Mutating a nanobody against an aldehyde-activating protein

The target is an aldehyde-activating protein from Alphaproteobacteria, or possibly one domain of it.

Target sequence: MSEVTHRGSCNCGQVRFEIEGKLGKFGFCHCTTCRKASGTAFTANASVKRARVRFLTGEEAISRYESSPGVFRCFCSNCGSPIYKEKAEMPDTIRIRLGILDTPVGAKPLAHAFWGEKADWYDLKGDMPAYEDWAPVLKDEVEE

Starting nanobody, numbered sequentially along the chain: EVQLVESGGGLVQAGGSLRLSCVASGITISNDWMAWYRQPPGNERDWVATIYRSTLVYADSVKGRFTVSRDNAKNTLYLQMNSLEPEDTATYYCWDANKNIWGQGTLVTVSS

Predicted starting complex, target first:
Amino acid sequence: MSEVTHRGSCNCGQVRFEIEGKLGKFGFCHCTTCRKASGTAFTANASVKRARVRFLTGEEAISRYESSPGVFRCFCSNCGSPIYKEKAEMPDTIRIRLGILDTPVGAKPLAHAFWGEKADWYDLKGDMPAYEDWAPVLKDEVEE
Amino acid sequence: EVQLVESGGGLVQAGGSLRLSCVASGITISNDWMAWYRQPPGNERDWVATIYRSTLVYADSVKGRFTVSRDNAKNTLYLQMNSLEPEDTATYYCWDANKNIWGQGTLVTVSS
Repeated sequence: MSEVTHRGSCNCGQVRFEIEGKLGKFGFCHCTTCRKASGTAFTANASVKRARVRFLTGEEAISRYESSPGVFRCFCSNCGSPIYKEKAEMPDTIRIRLGILDTPVGAKPLAHAFWGEKADWYDLKGDMPAYEDWAPVLKDEVEE
Repeated sequence: EVQLVESGGGLVQAGGSLRLSCVASGITISNDWMAWYRQPPGNERDWVATIYRSTLVYADSVKGRFTVSRDNAKNTLYLQMNSLEPEDTATYYCWDANKNIWGQGTLVTVSS
């Protein structure tokens, strides 16, 4: 179904983008680095092909922090909103932060990764599989 | 007009070297994620190397043999290929990931 278009924006509105087609598989990452990057109990990111993402405005306002060799966390330089993560080893793929989408995600999370590092102040209920490391179902998979 | 144009491909014997160039027109590539891909005959396009600012990353199959670099004054991306093997035979493409622009490719043939 190629008729789906997702839209997203940073908090100040300077960065605006569209994503053609459905988002990839996603889950929740509880690792300490993800909690620090989001400022909350976990992150949720969808992997998409870079070619499906079109920045309408503000791409030049995106700053990048290299959190480990070849891994960049990208955010709005004006308001600090996290936008996506990218890896030099997978230049055709980015990981969009689901929290900045303005359109419904249209899919449900599949699993918890790094469950043993979860925040002590927020209890998630449900029966999603929980993994001590990367969840196999959440490997970087993109449509196309 | 906006384009990327690869050059420097050709026929080379195994163990030899080639330097590919990718000249950008109508855009400035100095701050972009730039990558080299290759498509072996009858196969899909494979990632080779990425350059962004001072970060250089290579596929395992080419580490130690290939070097990516950029000349901002000439708006040109380079791929230095050393110790070439027949398995390196492919059409090589440069790609501007930020703008989603591909070059048309340059053929490299490595004979045994």

All structures and binding effects here are predicted by computation, not measured in a laboratory.

1. Q: Give me a call on mutating binder isoleucine 29 to asparagine: keep, cut, or indifferent? A: Cut; predicted binding worsens. Ile29, in CDR1, has no steady contact with the target, yet with asparagine the nanobody cannot be placed with confidence. The contacts do not explain this, and the starting design stays.

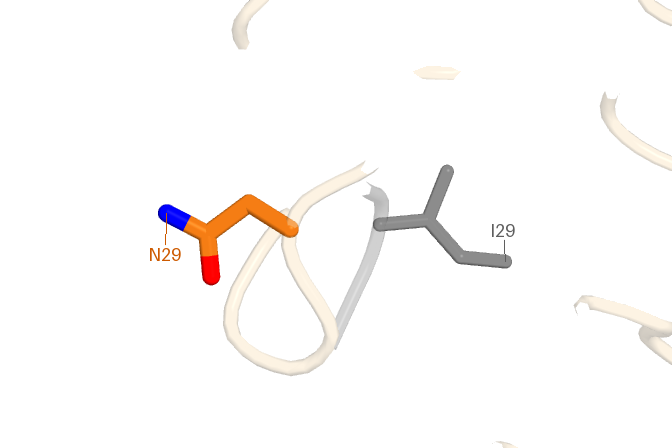
Isoleucine 29 to asparagine, with the old side chain gray and the new one orange; target residues, blue in these close-ups, are too distant to be drawn. Each close-up shows one of several predicted models, with close polar atoms joined by dashes; the text counts only contacts that most of the models share.

2. Q: Would tryptophan 33 to methionine be considered an affinity-maturing change? A: Yes, predicted affinity rises greatly. In CDR1, Trp33 lies against the target's Phe72, Glu86, Lys87 and Ala88, hydrogen bonding to Glu86. Met33 gives up that bond and touches Glu86 and Pro91. Binder Tyr52 gains a hydrogen bond to target Arg64, while binder Thr55 and Asn100 lose touch with target Phe72 and Ala51, respectively. A slim, flexible side chain may let the surfaces settle together better than a rigid ring does. This becomes the best design so far.

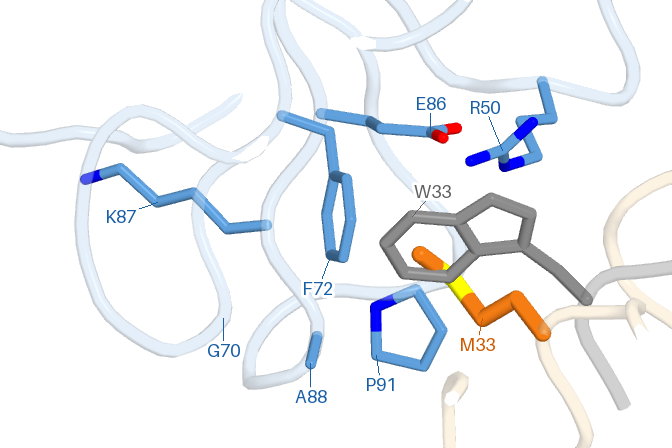
Tryptophan 33 to methionine, with target Phe72, Glu86, Lys87, Ala88 and Pro91.

3. Q: With Met33 in place, characterise the effect of isoleucine 29 to asparagine on binding. A: Neutral: predicted binding is about the same. Neither residue makes a lasting contact with the target. The mutation that hurt the starting design is tolerated here, perhaps because the interface is now more secure. It is not carried forward.

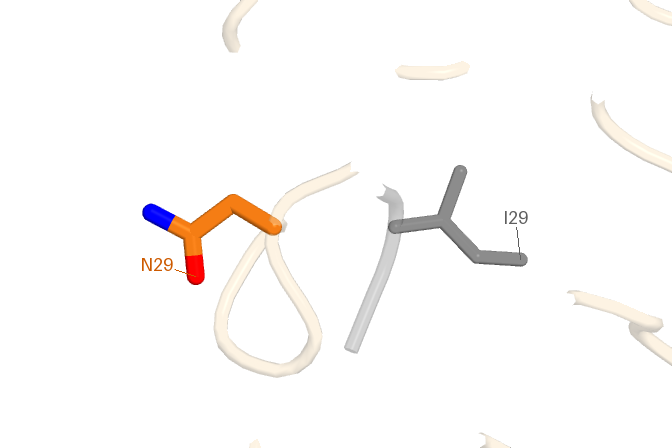
Isoleucine 29 to asparagine, with the old binder laid onto the new pose and no target residue near enough to draw.

4. Q: Is binding impaired by threonine 50 to tyrosine? A: Yes, it is predicted to be severely impaired. Thr50, in CDR2, rests against target Ala88 and hydrogen bonds to its backbone. With tyrosine, no reliable binding arrangement emerges. A short hydroxyl side chain suits such a close approach to the main chain, where a large ring probably has no room. Thr50 stays.

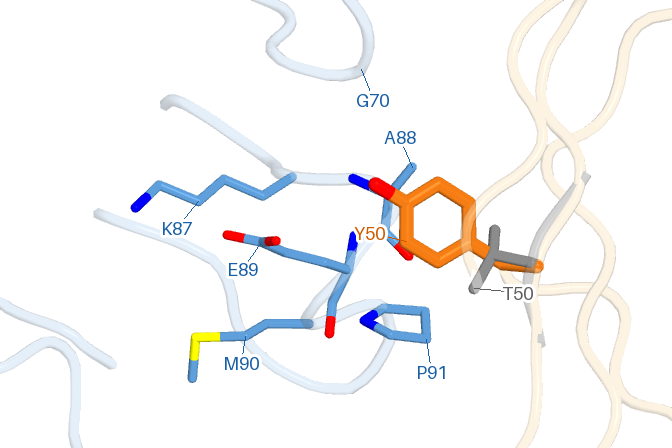
Threonine 50 to tyrosine, laid onto the earlier design's pose, near target Lys87, Ala88 and Glu89.

5. Q: What would you expect tyrosine 52 to asparagine to do to binding strength, if anything? A: Probably weaken it greatly. Tyr52, in CDR2, hydrogen bonds to target Arg64 and Glu86 and leans on Phe72. The asparagine variant has no dependable placement on the target. Its short, polar side chain may neither reach those charged partners nor offer Phe72 a nonpolar surface. The mutation is dropped.

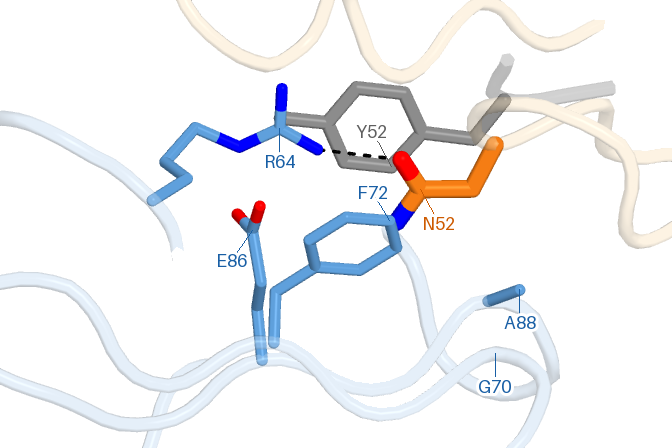
Tyrosine 52 to asparagine, with target Arg64, Phe72 and Glu86.

6. Q: Keep, cut, or indifferent: what is the call on valine 57 to isoleucine? A: Cut; modelled binding worsens. Both side chains at this CDR2 position touch Ala88 and Glu89 in a target loop, so the contacts alone do not account for the loss. The extra carbon may crowd a spot that valine already fills.

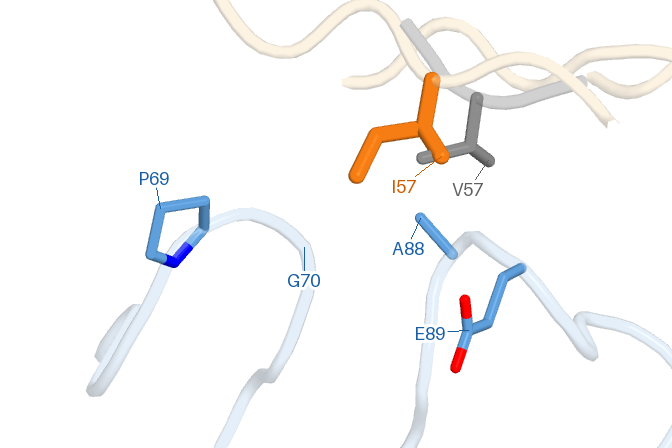
Valine 57 to isoleucine, beside target Ala88 and Glu89.

7. Q: Does tyrosine 52 to tryptophan count as affinity maturation? A: No, it sharply erodes predicted affinity. Trp52 still meets target Phe72 and lies against Arg64, but the tyrosine's hydrogen bonds to Arg64 and Glu86 are gone. The larger ring seems to add awkward bulk with nothing to make up for them. The best design so far is unchanged.

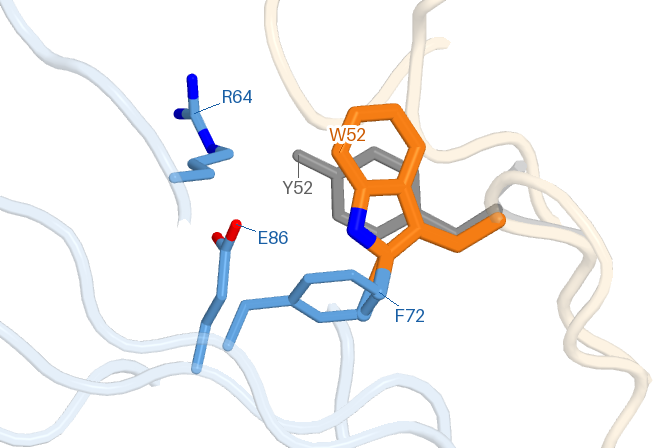
Tyrosine 52 to tryptophan, with target Arg64, Phe72 and Glu86.

8. Q: How would you characterise the effect of threonine 50 to aspartate? A: Neutral: computed binding is about level, but the nanobody sits differently. Instead of hydrogen bonding to the backbone of target Ala88, residue 50 forms salt bridges with target Arg7 and Arg16. Those positive partners suit a carboxylate, but they lie elsewhere, so this is no evidence that aspartate fits the original site. Thr50 stays.

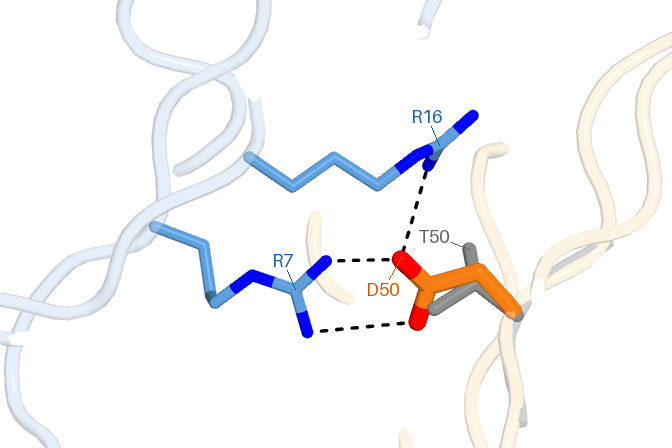
Threonine 50 to aspartate, with the old binder laid onto the new pose, beside target Arg7 and Arg16.

9. Q: Is binding impaired by tyrosine 52 to valine? A: Not at all; it is predicted to be enhanced. Val52 gives up the hydrogen bonds to target Arg64 and Glu86 but still touches Phe72. Binder Met33 now also reaches Phe72 and Lys87, and the backbone of binder Asn31 hydrogen bonds to Arg64. Since asparagine and tryptophan both fare badly here, the likely advantage is being compact and nonpolar at once, which covers Phe72 while letting neighbours close in. This is now the best design so far.

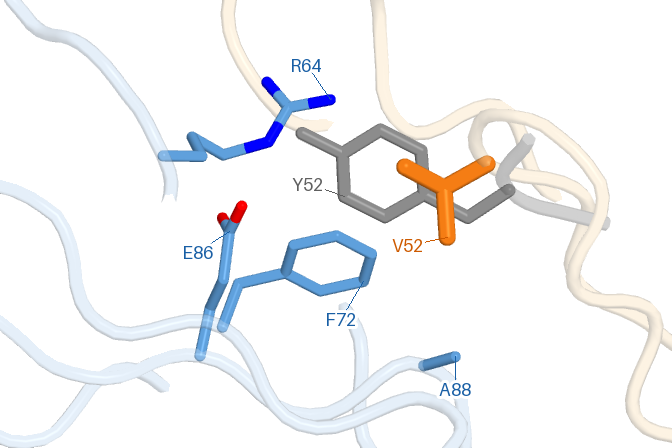
Tyrosine 52 to valine, with target Arg64, Phe72, Glu86 and Ala88.

10. Q: Kindly say what you expect alanine 97 to tryptophan to do to binding. A: Probably weaken it a great deal. Ala97, in CDR3, sits against Arg50 of a target helix and hydrogen bonds to it through its own backbone. The tryptophan variant yields no convincing complex. So close an approach likely leaves little space for a big side chain, and Ala97 is retained.

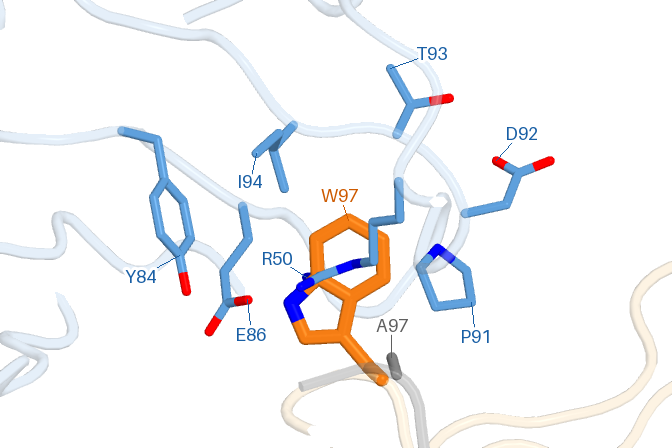
Alanine 97 to tryptophan, laid onto the earlier design's pose, near target Arg50, Glu86, Pro91 and Asp92.

11. Q: Give me a call on threonine 55 to histidine: keep, cut, or indifferent? A: Cut; predicted binding is far worse. Thr55, in CDR2, hydrogen bonds to target Glu66 and touches Gly70. His55 lies against Pro69 and Gly70 but makes no bond to Glu66. Leaving that carboxylate without its partner may be costly, and the ring may fit poorly against the loop.

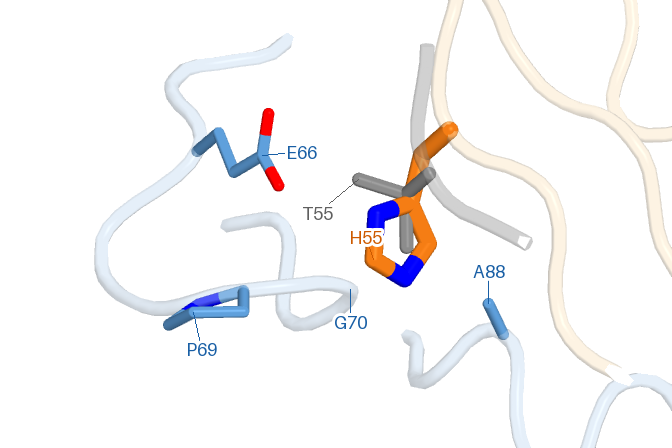
Threonine 55 to histidine, with target Glu66, Pro69 and Gly70.

12. Q: Would asparagine 31 to glutamate be an affinity-maturing change? A: No, predicted affinity stays flat. Asn31, in CDR1, hydrogen bonds to target Arg64 through its backbone, whereas Glu31 holds no steady contact. The new negative charge forms no salt bridge with the arginine, and the lost bond appears to matter little. The mutation is not kept.

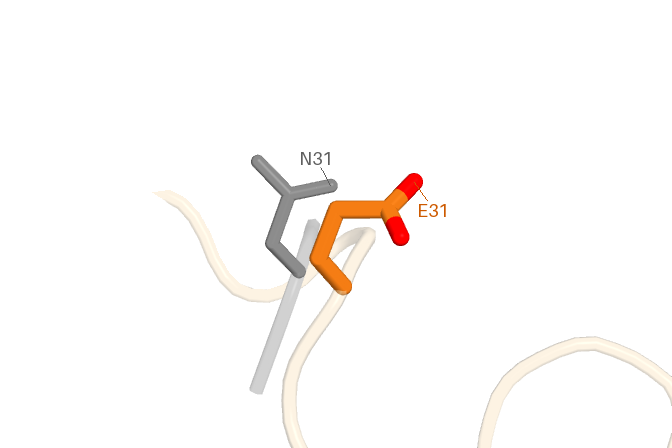
Asparagine 31 to glutamate, with no target residue within drawing range.

13. Q: Characterise the effect of methionine 33 to phenylalanine on binding. A: Strongly unfavourable: modelled binding suffers. Phe33 keeps methionine's contacts with target Glu86, Lys87, Ala88 and Pro91 but loses Phe72. The hydrogen bonds from binder Asn31 to Arg64 and from binder Asn98 to Glu86 also go, and binder Arg53 no longer sits near the like-charged Arg64. With tryptophan and phenylalanine both well behind methionine, this hollow seems to favor a flexible chain over a rigid ring. Met33 stays.

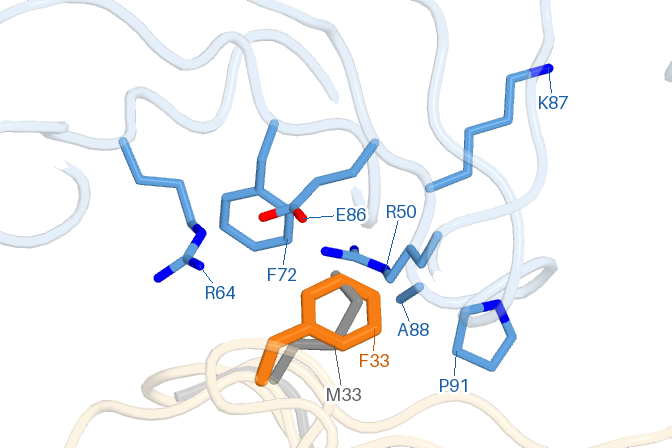
Methionine 33 to phenylalanine, with target Phe72, Glu86, Lys87, Ala88 and Pro91.

14. Q: Does alanine 35 to aspartate impair binding? A: Yes, heavily, according to the prediction. Ala35, in CDR1, sets its methyl group against target Pro91. With aspartate, the nanobody's position becomes uncertain. Burying a charge against a nonpolar proline ring, near the target's acidic Asp92, is the probable cost. Ala35 is retained.

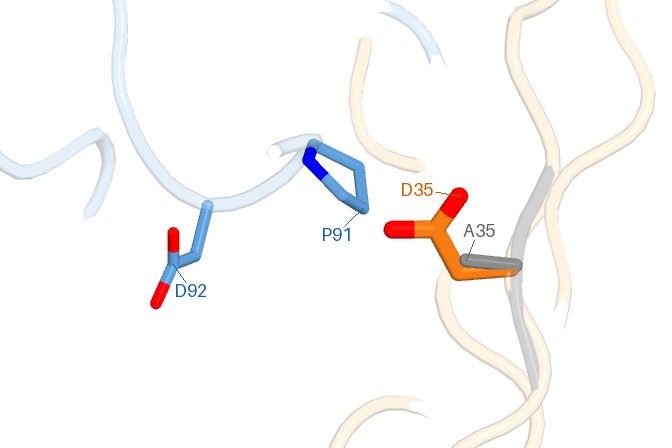
Alanine 35 to aspartate, laid onto the earlier design's pose, near target Pro91 and Asp92.

15. Q: What, if anything, would you expect lysine 99 to histidine to do to binding strength? A: Probably nothing. Lys99, in CDR3, only grazes target Glu59, and His99 has no lasting contact. Elsewhere, binder Val52 picks up target Arg64, binder Met33 loses Phe72 and Lys87, and binder Arg53 is no longer close to Arg64. These shifts seem minor or offsetting, and the lysine's charge appears to contribute little. The mutation is not adopted.

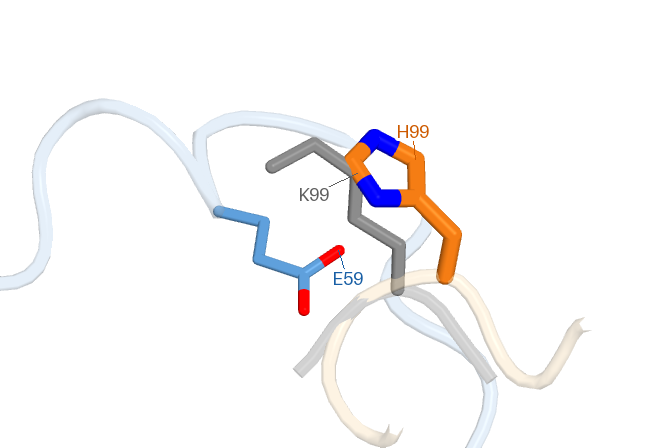
Lysine 99 to histidine, near target Glu59.

16. Q: What is your call on asparagine 98 to tryptophan: keep, cut, or indifferent? A: Keep; predicted binding improves. Asn98, in CDR3, hydrogen bonds to target Arg64 and Glu86. Trp98 retains a bond to Glu86 and spreads across Arg64, Phe72 and Glu86. Binder Arg53 gains a salt bridge with target Glu66, and binder Thr55 reaches Pro69. In exchange, binder Asn31 and Arg53 lose their hydrogen bonds to Arg64, and Met33 leaves Lys87. Tryptophan plausibly suits these target strands because it covers a broad surface while still donating a hydrogen bond. This becomes the best design so far.

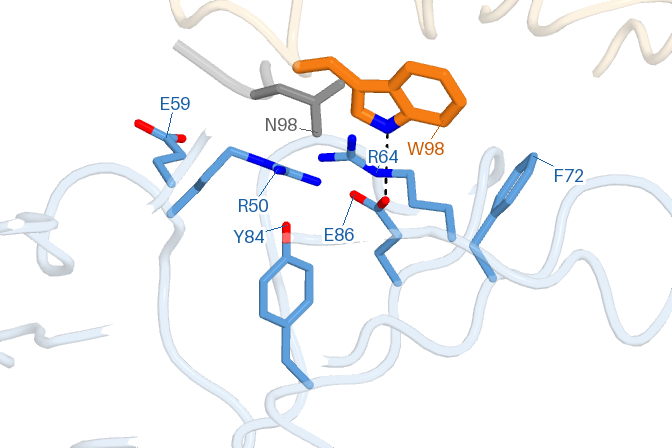
Asparagine 98 to tryptophan, with target Arg64, Phe72 and Glu86.

17. Q: Would you consider arginine 53 to tryptophan affinity-maturing? A: No, computed affinity stays about level. Arg53, in CDR2, forms a salt bridge with target Glu66 and touches Phe72. Trp53 lies against both without the charge pairing, so its broad surface may roughly repay the lost bridge. Arg53 stays.

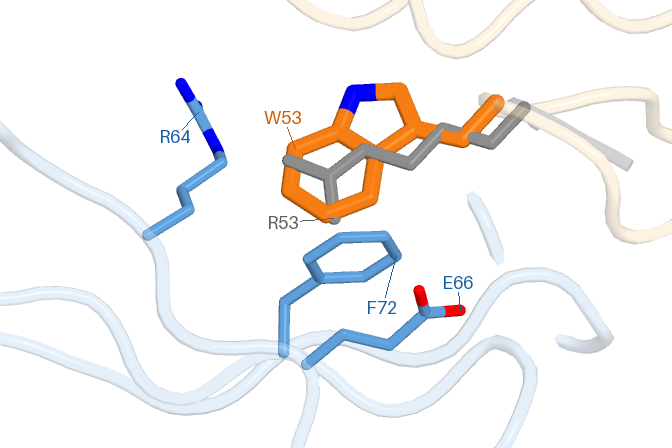
Arginine 53 to tryptophan, with target Arg64, Glu66 and Phe72.

18. Q: Characterise the effect of asparagine 31 to serine on binding. A: Neutral: predicted binding is essentially unaltered. With Trp98 present, binder Asn31 has no steady hold on the target, and Ser31 has none either. Together with the glutamate variant, this suggests a position that tolerates different polar side chains. The mutation is not carried forward.

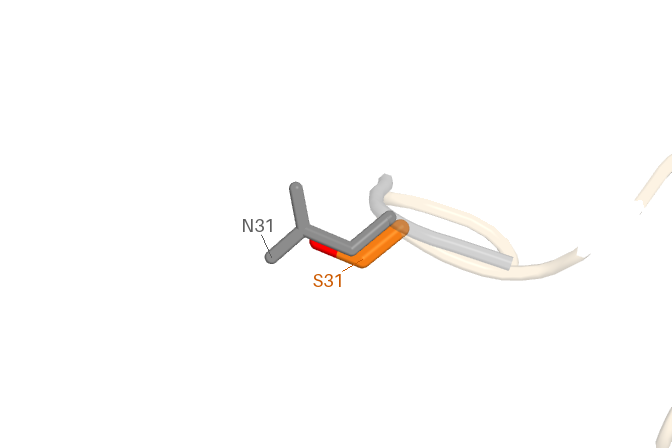
Asparagine 31 to serine, with no target residue close enough to show.

The best design overall is variant 16, which combines tryptophan 33 to methionine, tyrosine 52 to valine and asparagine 98 to tryptophan. It is predicted to bind far better than the starting nanobody, through a confidently modelled interface.

Final sequence: EVQLVESGGGLVQAGGSLRLSCVASGITISNDMMAWYRQPPGNERDWVATIVRSTLVYADSVKGRFTVSRDNAKNTLYLQMNSLEPEDTATYYCWDAWKNIWGQGTLVTVSS

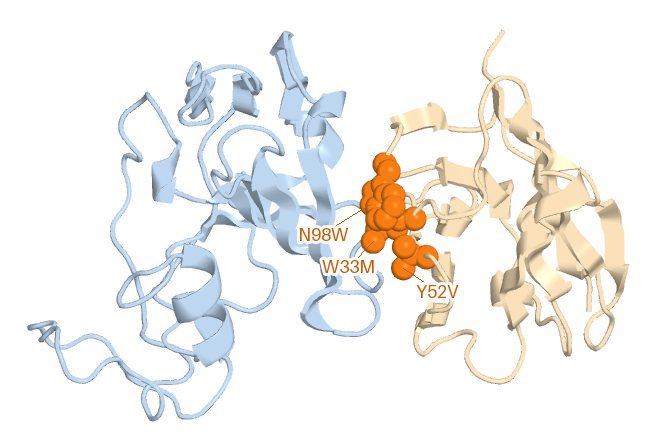
The whole final complex, with the target pale blue, the binder pale orange and the side chains that differ from the start as orange spheres.

The predictions favor a binder that covers two neighbouring target patches. On the strands bearing Arg64, Phe72 and Glu86, they favor a compact nonpolar side chain at binder position 52 and a large ring that can donate a hydrogen bond at 98. A flexible methionine at 33 links this patch to the target loop running from Ala88 to Asp92.

Along that loop, the models favor small binder residues: Ala35 against Pro91, Thr50 bonding to the backbone of Ala88, and Val57 beside Ala88 and Glu89. The binder's Tyr37, Trp47 and Trp95 also surround Pro91, though no variant tests them. Binder Thr55 suits the target's Pro69 and Gly70, while position 53 can meet Glu66 and Phe72 with either arginine or tryptophan. Positions 31 and 99 appear to contribute little.

The predictions argue against aromatic rings at binder position 33, added bulk at 50, 55, 57 or 97, asparagine or tryptophan at 52, and a negative charge at 35. They favor matching each side chain's size and shape to its site, even at the price of a hydrogen bond.